Interviewer: The target is an N-acetyltransferase domain-containing protein from Bacteroidota.

Target sequence: MEIKHFNGDKKGQFEAFSDEEKAGLMTYKWYDDHCITIDHTEVYSSFEGKGVGKKLIVEGVAYARKNDLKIRPTCPFAKKYLERTSDYDDVLY

Starting nanobody: QVQLQESGGGLVQPGGSLRLSCAASGSIFIITQIGWYRQDPGKGRELVALIDHDDEAEYAGSVKGRFTISRDNAKNTVYLEMSSLKPEDTAVYYCNAVGTDDNNDVFAFWGQGTQVTVSS

Backbone model:
């Protein structure tokens, strides 16, 4: 499963692909120059139960760490995942 | 079930322009995002432009300033206006729609693709 990252001026997204099929989507909006808001996470119905949501968030965290960004997790899945442990305190806003 | 039909591809000289259309038909879904992707032979599909439910558009850096995505909700059609075309824009262009059904299940739909060739 491959995660592809698209970053635009105001927003971006991470897409999970299984071969050429979309498996999931995580979107974000730029809050400021150093912070993104992760506002939506979807796992497409045929890919439920395969850890797609986790893979998407892990890629978002890696992006934030590499670029010295903070994450505002407003979508429920991302918020729960990032806040359930202290492992992500370095990227939480 | 949603069906997507691309059109408007063709052969054009460098510096030229094309307008791609993506017409949606079929069963009613709530469409949350529509995007244009392109694919070179032997490679994966690359997101080129997207438009979301708020009609906010974003573009890949390689096409920014040259391509414009727009939507006509009355015609259920999304357009990609391409200008200042370069040989590197040669690809099959696909539209993709993401939507939800009555059960909040999320699906993605692909068109069959339209060839754009930029060559002298």
């Amino acid at each position: 499963m491959e995660i592809k990252h698209f970053n635009g001026d105001k927003k971006g997204q991470f897409e999970a692909f299984s071969d050429e099929e979309k498996a999931g989507l995580m979107t974000y909006k730029w809050y400021d120059d150093h912070c993104i808001t992760i506002d939506h996470t979807e796992v497409y119905s045929s890919f439920e139960g395969k850890g797609v949501g986790k893979k998407l968030i892990v890629e978002g965290v890696a992006y934030a760490r590499k670029n010295d960004l903070k994450i505002r997790p407003t979508c429920p899945f991302a918020k729960k995942y990032l806040e359930r442990t202290s492992d992500y305190d370095d990227v939480l806003y | 079930q949603v069906q997507l039909q691309e059109s408007g591809g063709g052969l054009v000289q460098p510096g030229g322009s094309l307008r791609l259309s993506c017409a949606a038909s079929g069963s009613i879904f709530i469409i949350t995002q529509i995007g244009w992707y392109r694919q070179d032979p032997g490679k994966g599909r690359e997101l080129v432009a997207l438009i979301d439910h708020d009609d906010e558009a974003e573009y890949a850096g390689s096409v920014k300033g040259r391509f414009t995505i727009s939507r006509d909700n009355a015609k259920n059609t999304v357009y990609l206006e391409m200008s200042s075309l370069k040989p590197e824009d040669t690809a099959v262009y696909y539209c993709n729609a993401v939507g939800t059904d009555d059960n909040n299940d999320v699906f993605a739909f692909w068109g069959q693709g339209t060839q754009v060739t930029v060559s002298s």

Every structure and effect on binding here is predicted by computer, not measured.

For binding, is E58D+T100H+A108S, numbered sequentially along the chain, an improvement or a regression over the start?

Designer: A predicted improvement, and it becomes the running best. The starting design has no reliable placement on the target, but this one does. In CDR2, binder D58 rests against target F6, G8 and K11 and hydrogen-bonds to the backbone of target D9. In CDR3, binder H100 only grazes target E42, and binder S108 brushes target K22 and Y44. D58 is the most engaged, but the mutations arrive together, so none can take the credit alone.

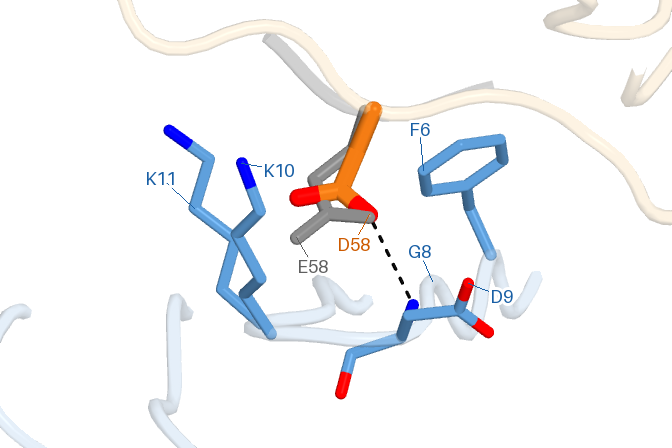
E58D beside target F6, G8, D9, K10 and K11, with the old side chain gray, the new one orange and target residues blue. Throughout, dashed lines are the polar contacts of just the one model drawn; the text follows the consensus of the predictions, so the two can differ.

Interviewer: True or false: H100K strengthens binding.

Designer: False; predicted binding is essentially unchanged, so H100 stays. Histidine grazes target E42, and lysine grazes target H40 and E42 without forming a salt bridge. Binder D58 gains a hydrogen bond to the backbone of target K11, with no evident benefit.

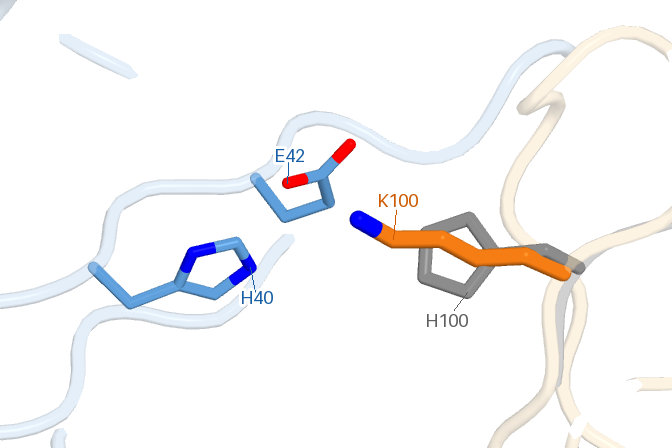
H100K with target H40 and E42.

Interviewer: How's binding affected by D105E?

Designer: It isn't, really, in the prediction, and D105 remains. Either acid at this CDR3 position lies against target S45, so the extra length seems to offer little, although binder V98 picks up contact with target Y44.

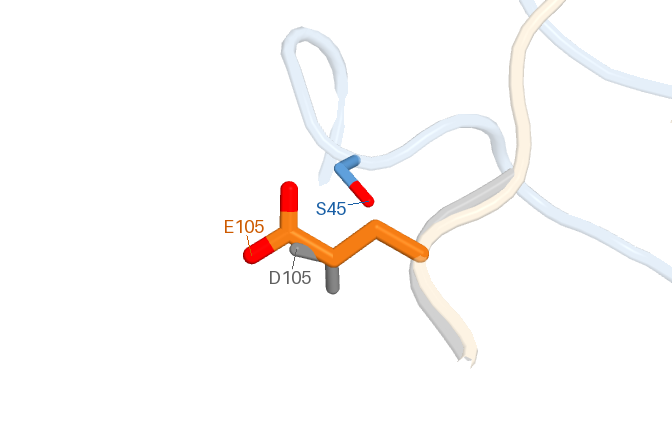
D105E next to target S45.

Interviewer: Is V106T an improvement or a regression over the running best?

Designer: Neither; it is predicted to perform on par and is not kept. Both CDR3 residues sit against target E42 and Y44. Threonine, similar in size but polar, adds a hydrogen bond to E42, while valine's backbone hydrogen bonds with target S45 disappear. The gain and loss may cancel.

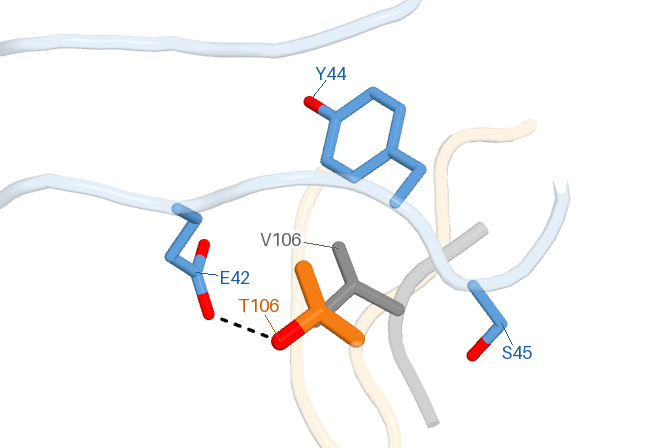
V106T among target E42, Y44 and S45.

Interviewer: True or false: N96D strengthens binding.

Designer: False; predicted binding gets far weaker, so N96 stays. This CDR3 asparagine lies against target K22 and hydrogen-bonds to it. With aspartate, the nanobody can no longer be placed with confidence. An acid might look like a natural partner for lysine, but stripping water from a charged group is costly, which could favor the neutral amide here.

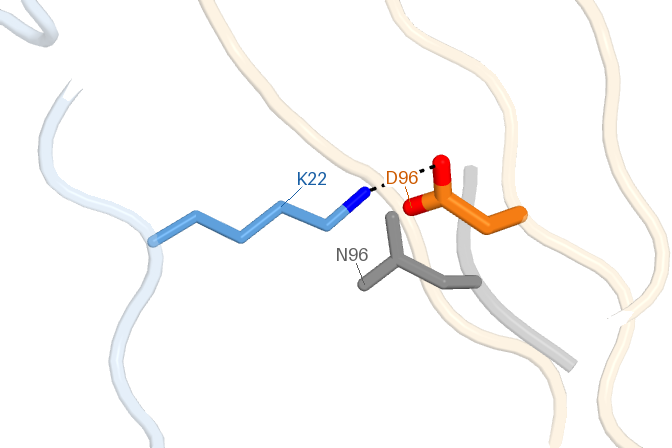
N96D with target K22.

Interviewer: What does E56D do to binding?

Designer: Very little, as modelled, and E56 is retained. Shortening this CDR2 side chain removes its salt bridge with target K10, while its backbone still hydrogen-bonds to target K11. That suggests the bridge contributes little.

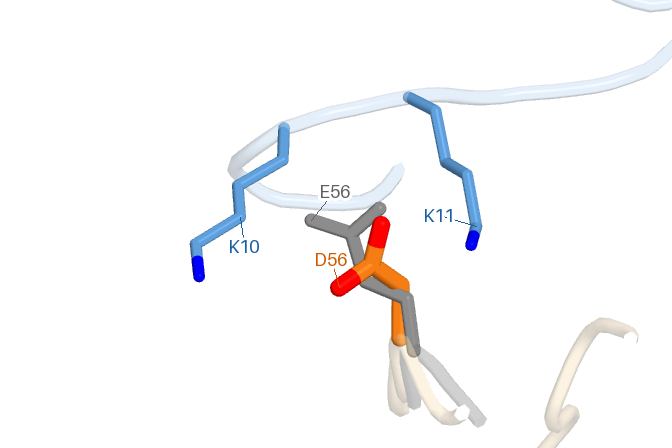
E56D near target K10 and K11.

Interviewer: Is Y59R a step forward or back?

Designer: Forward, by prediction, and it joins the running best. The CDR2 tyrosine skims target F6, N7 and G8, and arginine extends that light contact to target D9. Next door, binder D58 gains contact with D9 and a hydrogen bond to the backbone of target K11. Binder A60 settles against target F6, while binder K64 loses its salt bridge with D9. A positive charge near that acidic residue may help seat CDR2 against the target loop.

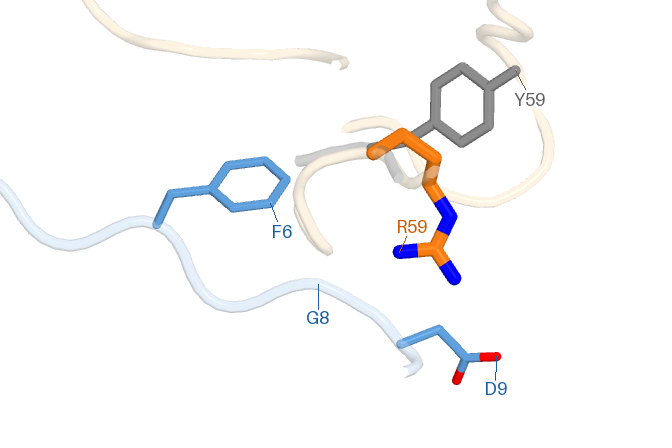
Y59R alongside target F6, G8 and D9.

Interviewer: True or false: R59W strengthens binding.

Designer: False; computed binding is much weaker, and R59 stays. Tryptophan brushes target F6 and G8 but loses arginine's light contact with target N7 and D9. Binder K64 regains its bridge to D9, and the backbone of binder R45 hydrogen-bonds to target K4, yet neither compensates. A bulky neutral ring probably suits this loop less than a flexible positive side chain.

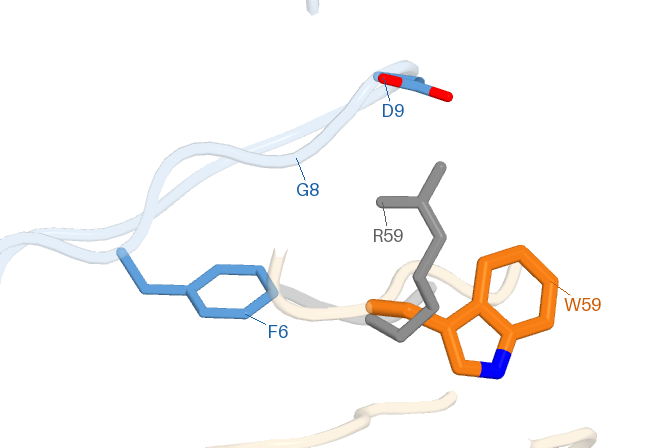
R59W with target F6, G8 and D9.

Interviewer: How's binding affected by L50F?

Designer: Negatively, the prediction says, so L50 remains. This CDR2 leucine contacts target F6 and K11, whereas phenylalanine keeps only F6. Salt bridges appear from binder D54 to target K11 and K29, and from binder E56 to K11. However, E56 loses its backbone hydrogen bond to K11, and binder D58 loses packing against target D9 and K11. The larger ring may disturb a close fit that matters more than added charge pairs.

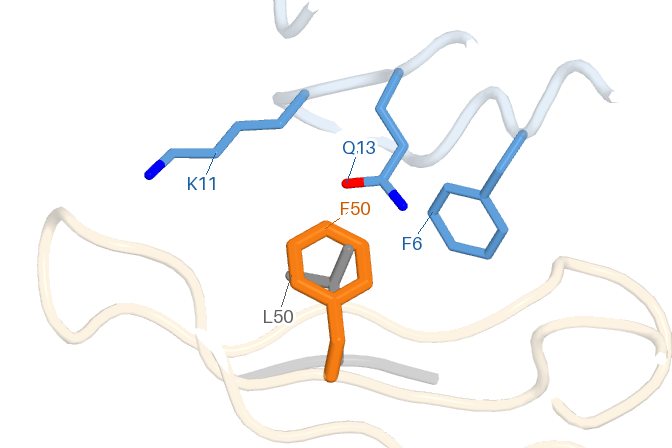
L50F among target F6, K11 and Q13.

Interviewer: Does F107Y improve on the running best or fall behind it?

Designer: Neither; predicted binding is comparable, and F107 stays. The CDR3 phenylalanine hardly reaches target Y44, and tyrosine adds only a glancing contact with target S45. Its hydroxyl appears to find no useful partner.

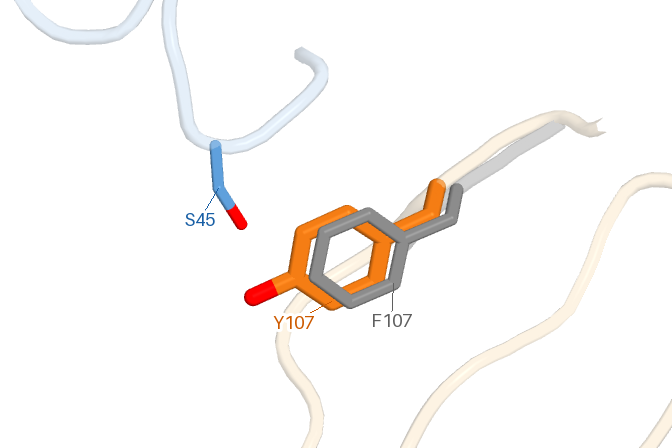
F107Y near target S45.

Interviewer: True or false: D58Y tightens binding.

Designer: False; modelled binding drops sharply, so D58 is kept. In the running best, this aspartate nestles against target F6, G8, D9 and K11 and hydrogen-bonds to the backbone of target D9, K10 and K11. Tyrosine still meets F6 and K11 but makes none of those bonds, and binder E56 loses its backbone bond to K11. New contacts from binder K64 to target D9 and binder D105 to target S45 don't make up for it. A compact carboxylate can gather a loop's backbone NH groups around itself, which a large ring presumably cannot imitate.

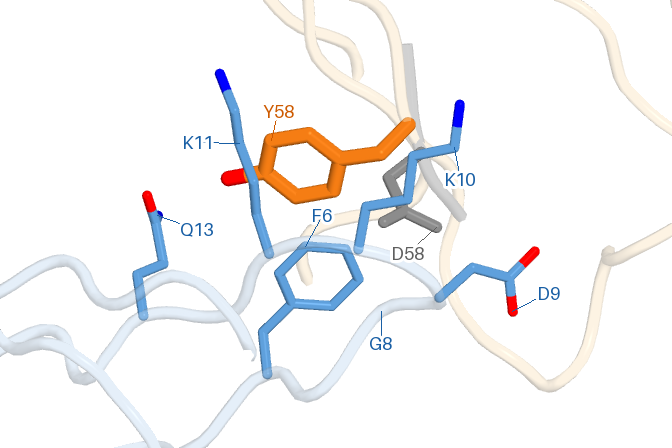
D58Y beside target F6, G8, D9, K10, K11 and Q13.

Interviewer: How does binding respond to V106M?

Designer: Very positively, in the prediction, and this becomes the running best. Valine lies against target E42 and Y44; methionine keeps both and also reaches target L25 and V43. Its long, flexible, nonpolar chain seems to cover a hydrophobic patch that valine and threonine are too short to reach. Elsewhere, binder R59 now forms a salt bridge with target D9, and binder H100 and D105 press against target E42 and S45, respectively.

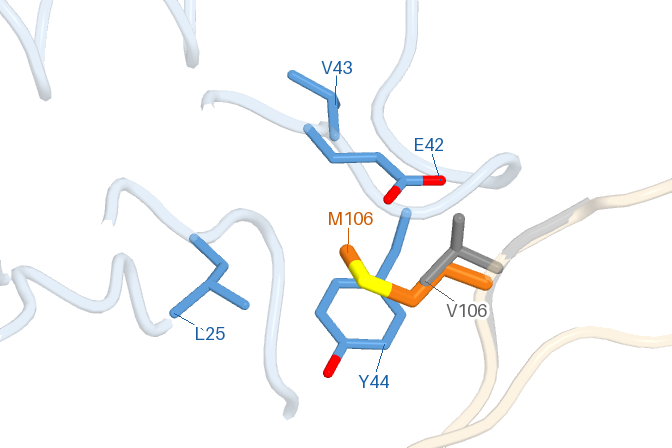
V106M among target L25, E42, V43 and Y44.

Interviewer: Is D58Y+D105H+S108L an improvement or a regression?

Designer: A large predicted regression, and none of it carries forward. Beforehand, binder D58 grips the target loop's backbone, binder D105 touches target S45 near the like-charged target E48, and binder S108 rests on target Y44. Afterward, the placement is too uncertain to read contacts from. D58Y is a plausible cause, since it hurts on its own, but this round cannot tell us what the other two do.

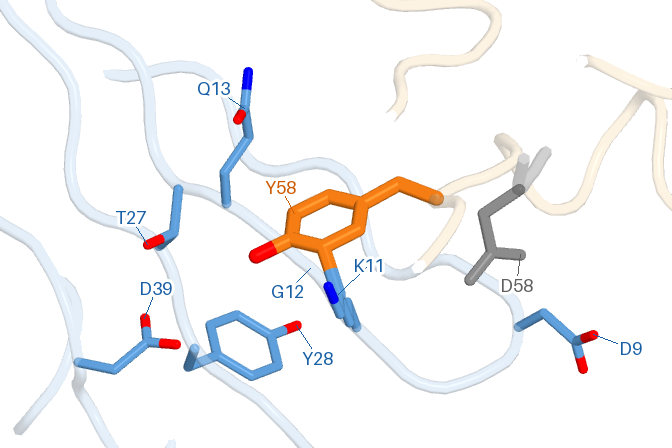
D58Y with target D9, K11, G12, Q13, T27, Y28 and D39.

Interviewer: True or false: H53S+A57W+R59Y strengthens binding.

Designer: False; binding is expected to be far weaker, and the running best stands. All three sit in CDR2. Position 53 has no stable target contact either way. Binder A57 has none, while W57 hydrogen-bonds through its backbone to target K10. Tyrosine at 59 gives up the salt bridge with target D9 and merely skims target F6 and G8. Binder K64 bridges to D9 instead, but binder D58 loses its packing there and has its negative charge near D9's. Losing arginine may explain much of the drop, though it isn't isolated here.

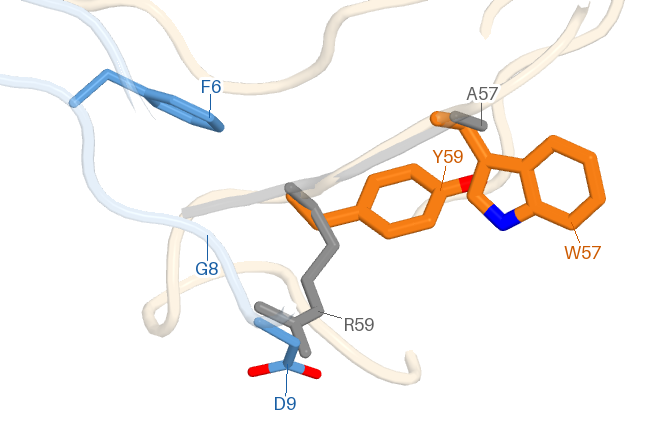
R59Y and A57W with target F6, G8 and D9.

Interviewer: How's binding affected by D58G?

Designer: Very negatively, as computed, so D58 stays. Glycine retains only faint contact with target F6, D9 and K11, and the hydrogen bonds to the loop's backbone vanish. Binder E56 loses its bond to target K11, and binder H100 lets go of target E42. Gains elsewhere, including a salt bridge from E56 to target K29, don't rescue it. Since removing the side chain and enlarging it both hurt, the carboxylate's bonds are probably what counts.

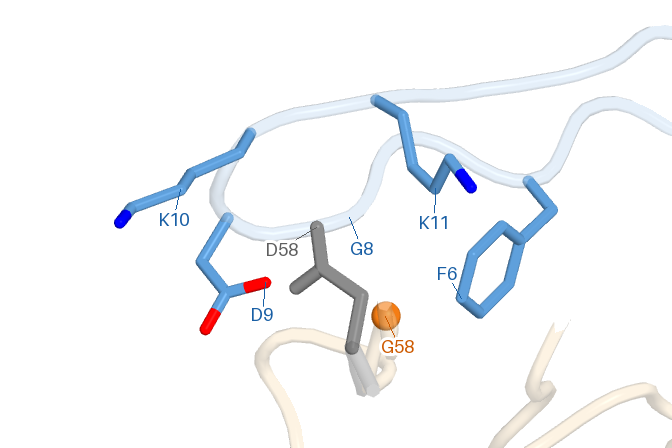
D58G beside target F6, G8, D9, K10 and K11.

Interviewer: Is R59L a gain or a loss against the running best?

Designer: A large predicted loss, and R59 remains. Leucine just grazes target F6 and cannot form arginine's salt bridge with target D9. Binder D58 also loses its packing against D9 and its bonds to the backbone of target K10 and K11. Binder K64 again pairs with D9 without making up the difference. Arginine appears both to match the target's charge and to support its neighbor's grip.

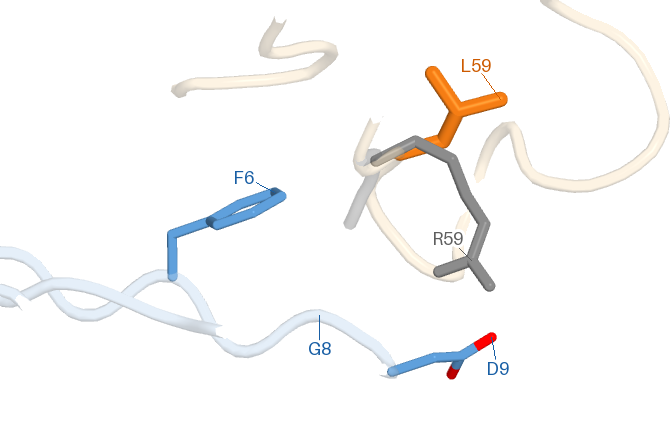
R59L near target F6, G8 and D9.

Interviewer: True or false: N104G+D105S+F107Y strengthens binding.

Designer: False; predicted binding is about the same, and these CDR3 mutations are not adopted. Glycine at 104 brushes target E42, as asparagine does. Serine at 105 removes the like-charge pairing with target E48 but loosens contact with target S45. Tyrosine at 107 skims S45 as well as target Y44. These positions may matter little, or small effects may offset each other.

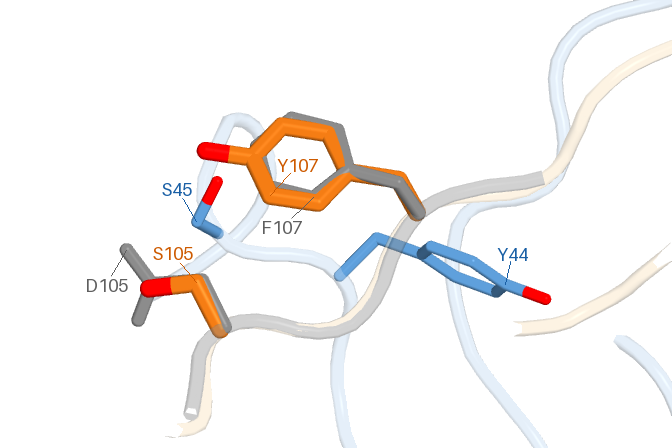
D105S and F107Y with target Y44 and S45.

Interviewer: Which design is best overall?

Designer: The one carrying E58D+Y59R+T100H+V106M+A108S. It is predicted to bind far better than the start, with a confidently modelled interface.

Final sequence: QVQLQESGGGLVQPGGSLRLSCAASGSIFIITQIGWYRQDPGKGRELVALIDHDDEADRAGSVKGRFTISRDNAKNTVYLEMSSLKPEDTAVYYCNAVGHDDNNDMFSFWGQGTQVTVSS

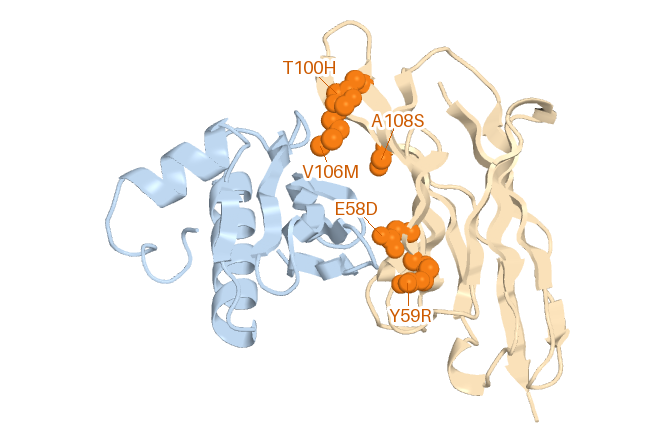
The whole final complex, with the target pale blue, the binder pale orange and side chains that differ from the start as orange spheres.

Interviewer: What does this target want from a binder?

Designer: The predictions favor aspartate at binder position 58, bonding to the target backbone from D9 to K11, and arginine at 59, pairing with target D9. They favor a long hydrophobic side chain, methionine, at 106 to reach target L25 and V43 beside E42 and Y44. They also prefer neutral asparagine at 96 against target K22, and leucine at 50 against target F6.

Other modelled contacts are untested by mutation. Binder Q33 and L47 meet target Q13, binder Y37 bonds to target E15 and K22, and binder W110 rests on K22. Binder Q39 and R45 engage target E20, and binder D52 pairs with target K11.

Binder positions 56, 100, 105 and 107 tolerate the single substitutions tried, without predicted gain. The predictions argue against tyrosine or glycine at 58, uncharged hydrophobic or aromatic residues at 59, aspartate at 96 and phenylalanine at 50. They also discourage trading the close fit on the target loop for extra salt bridges elsewhere.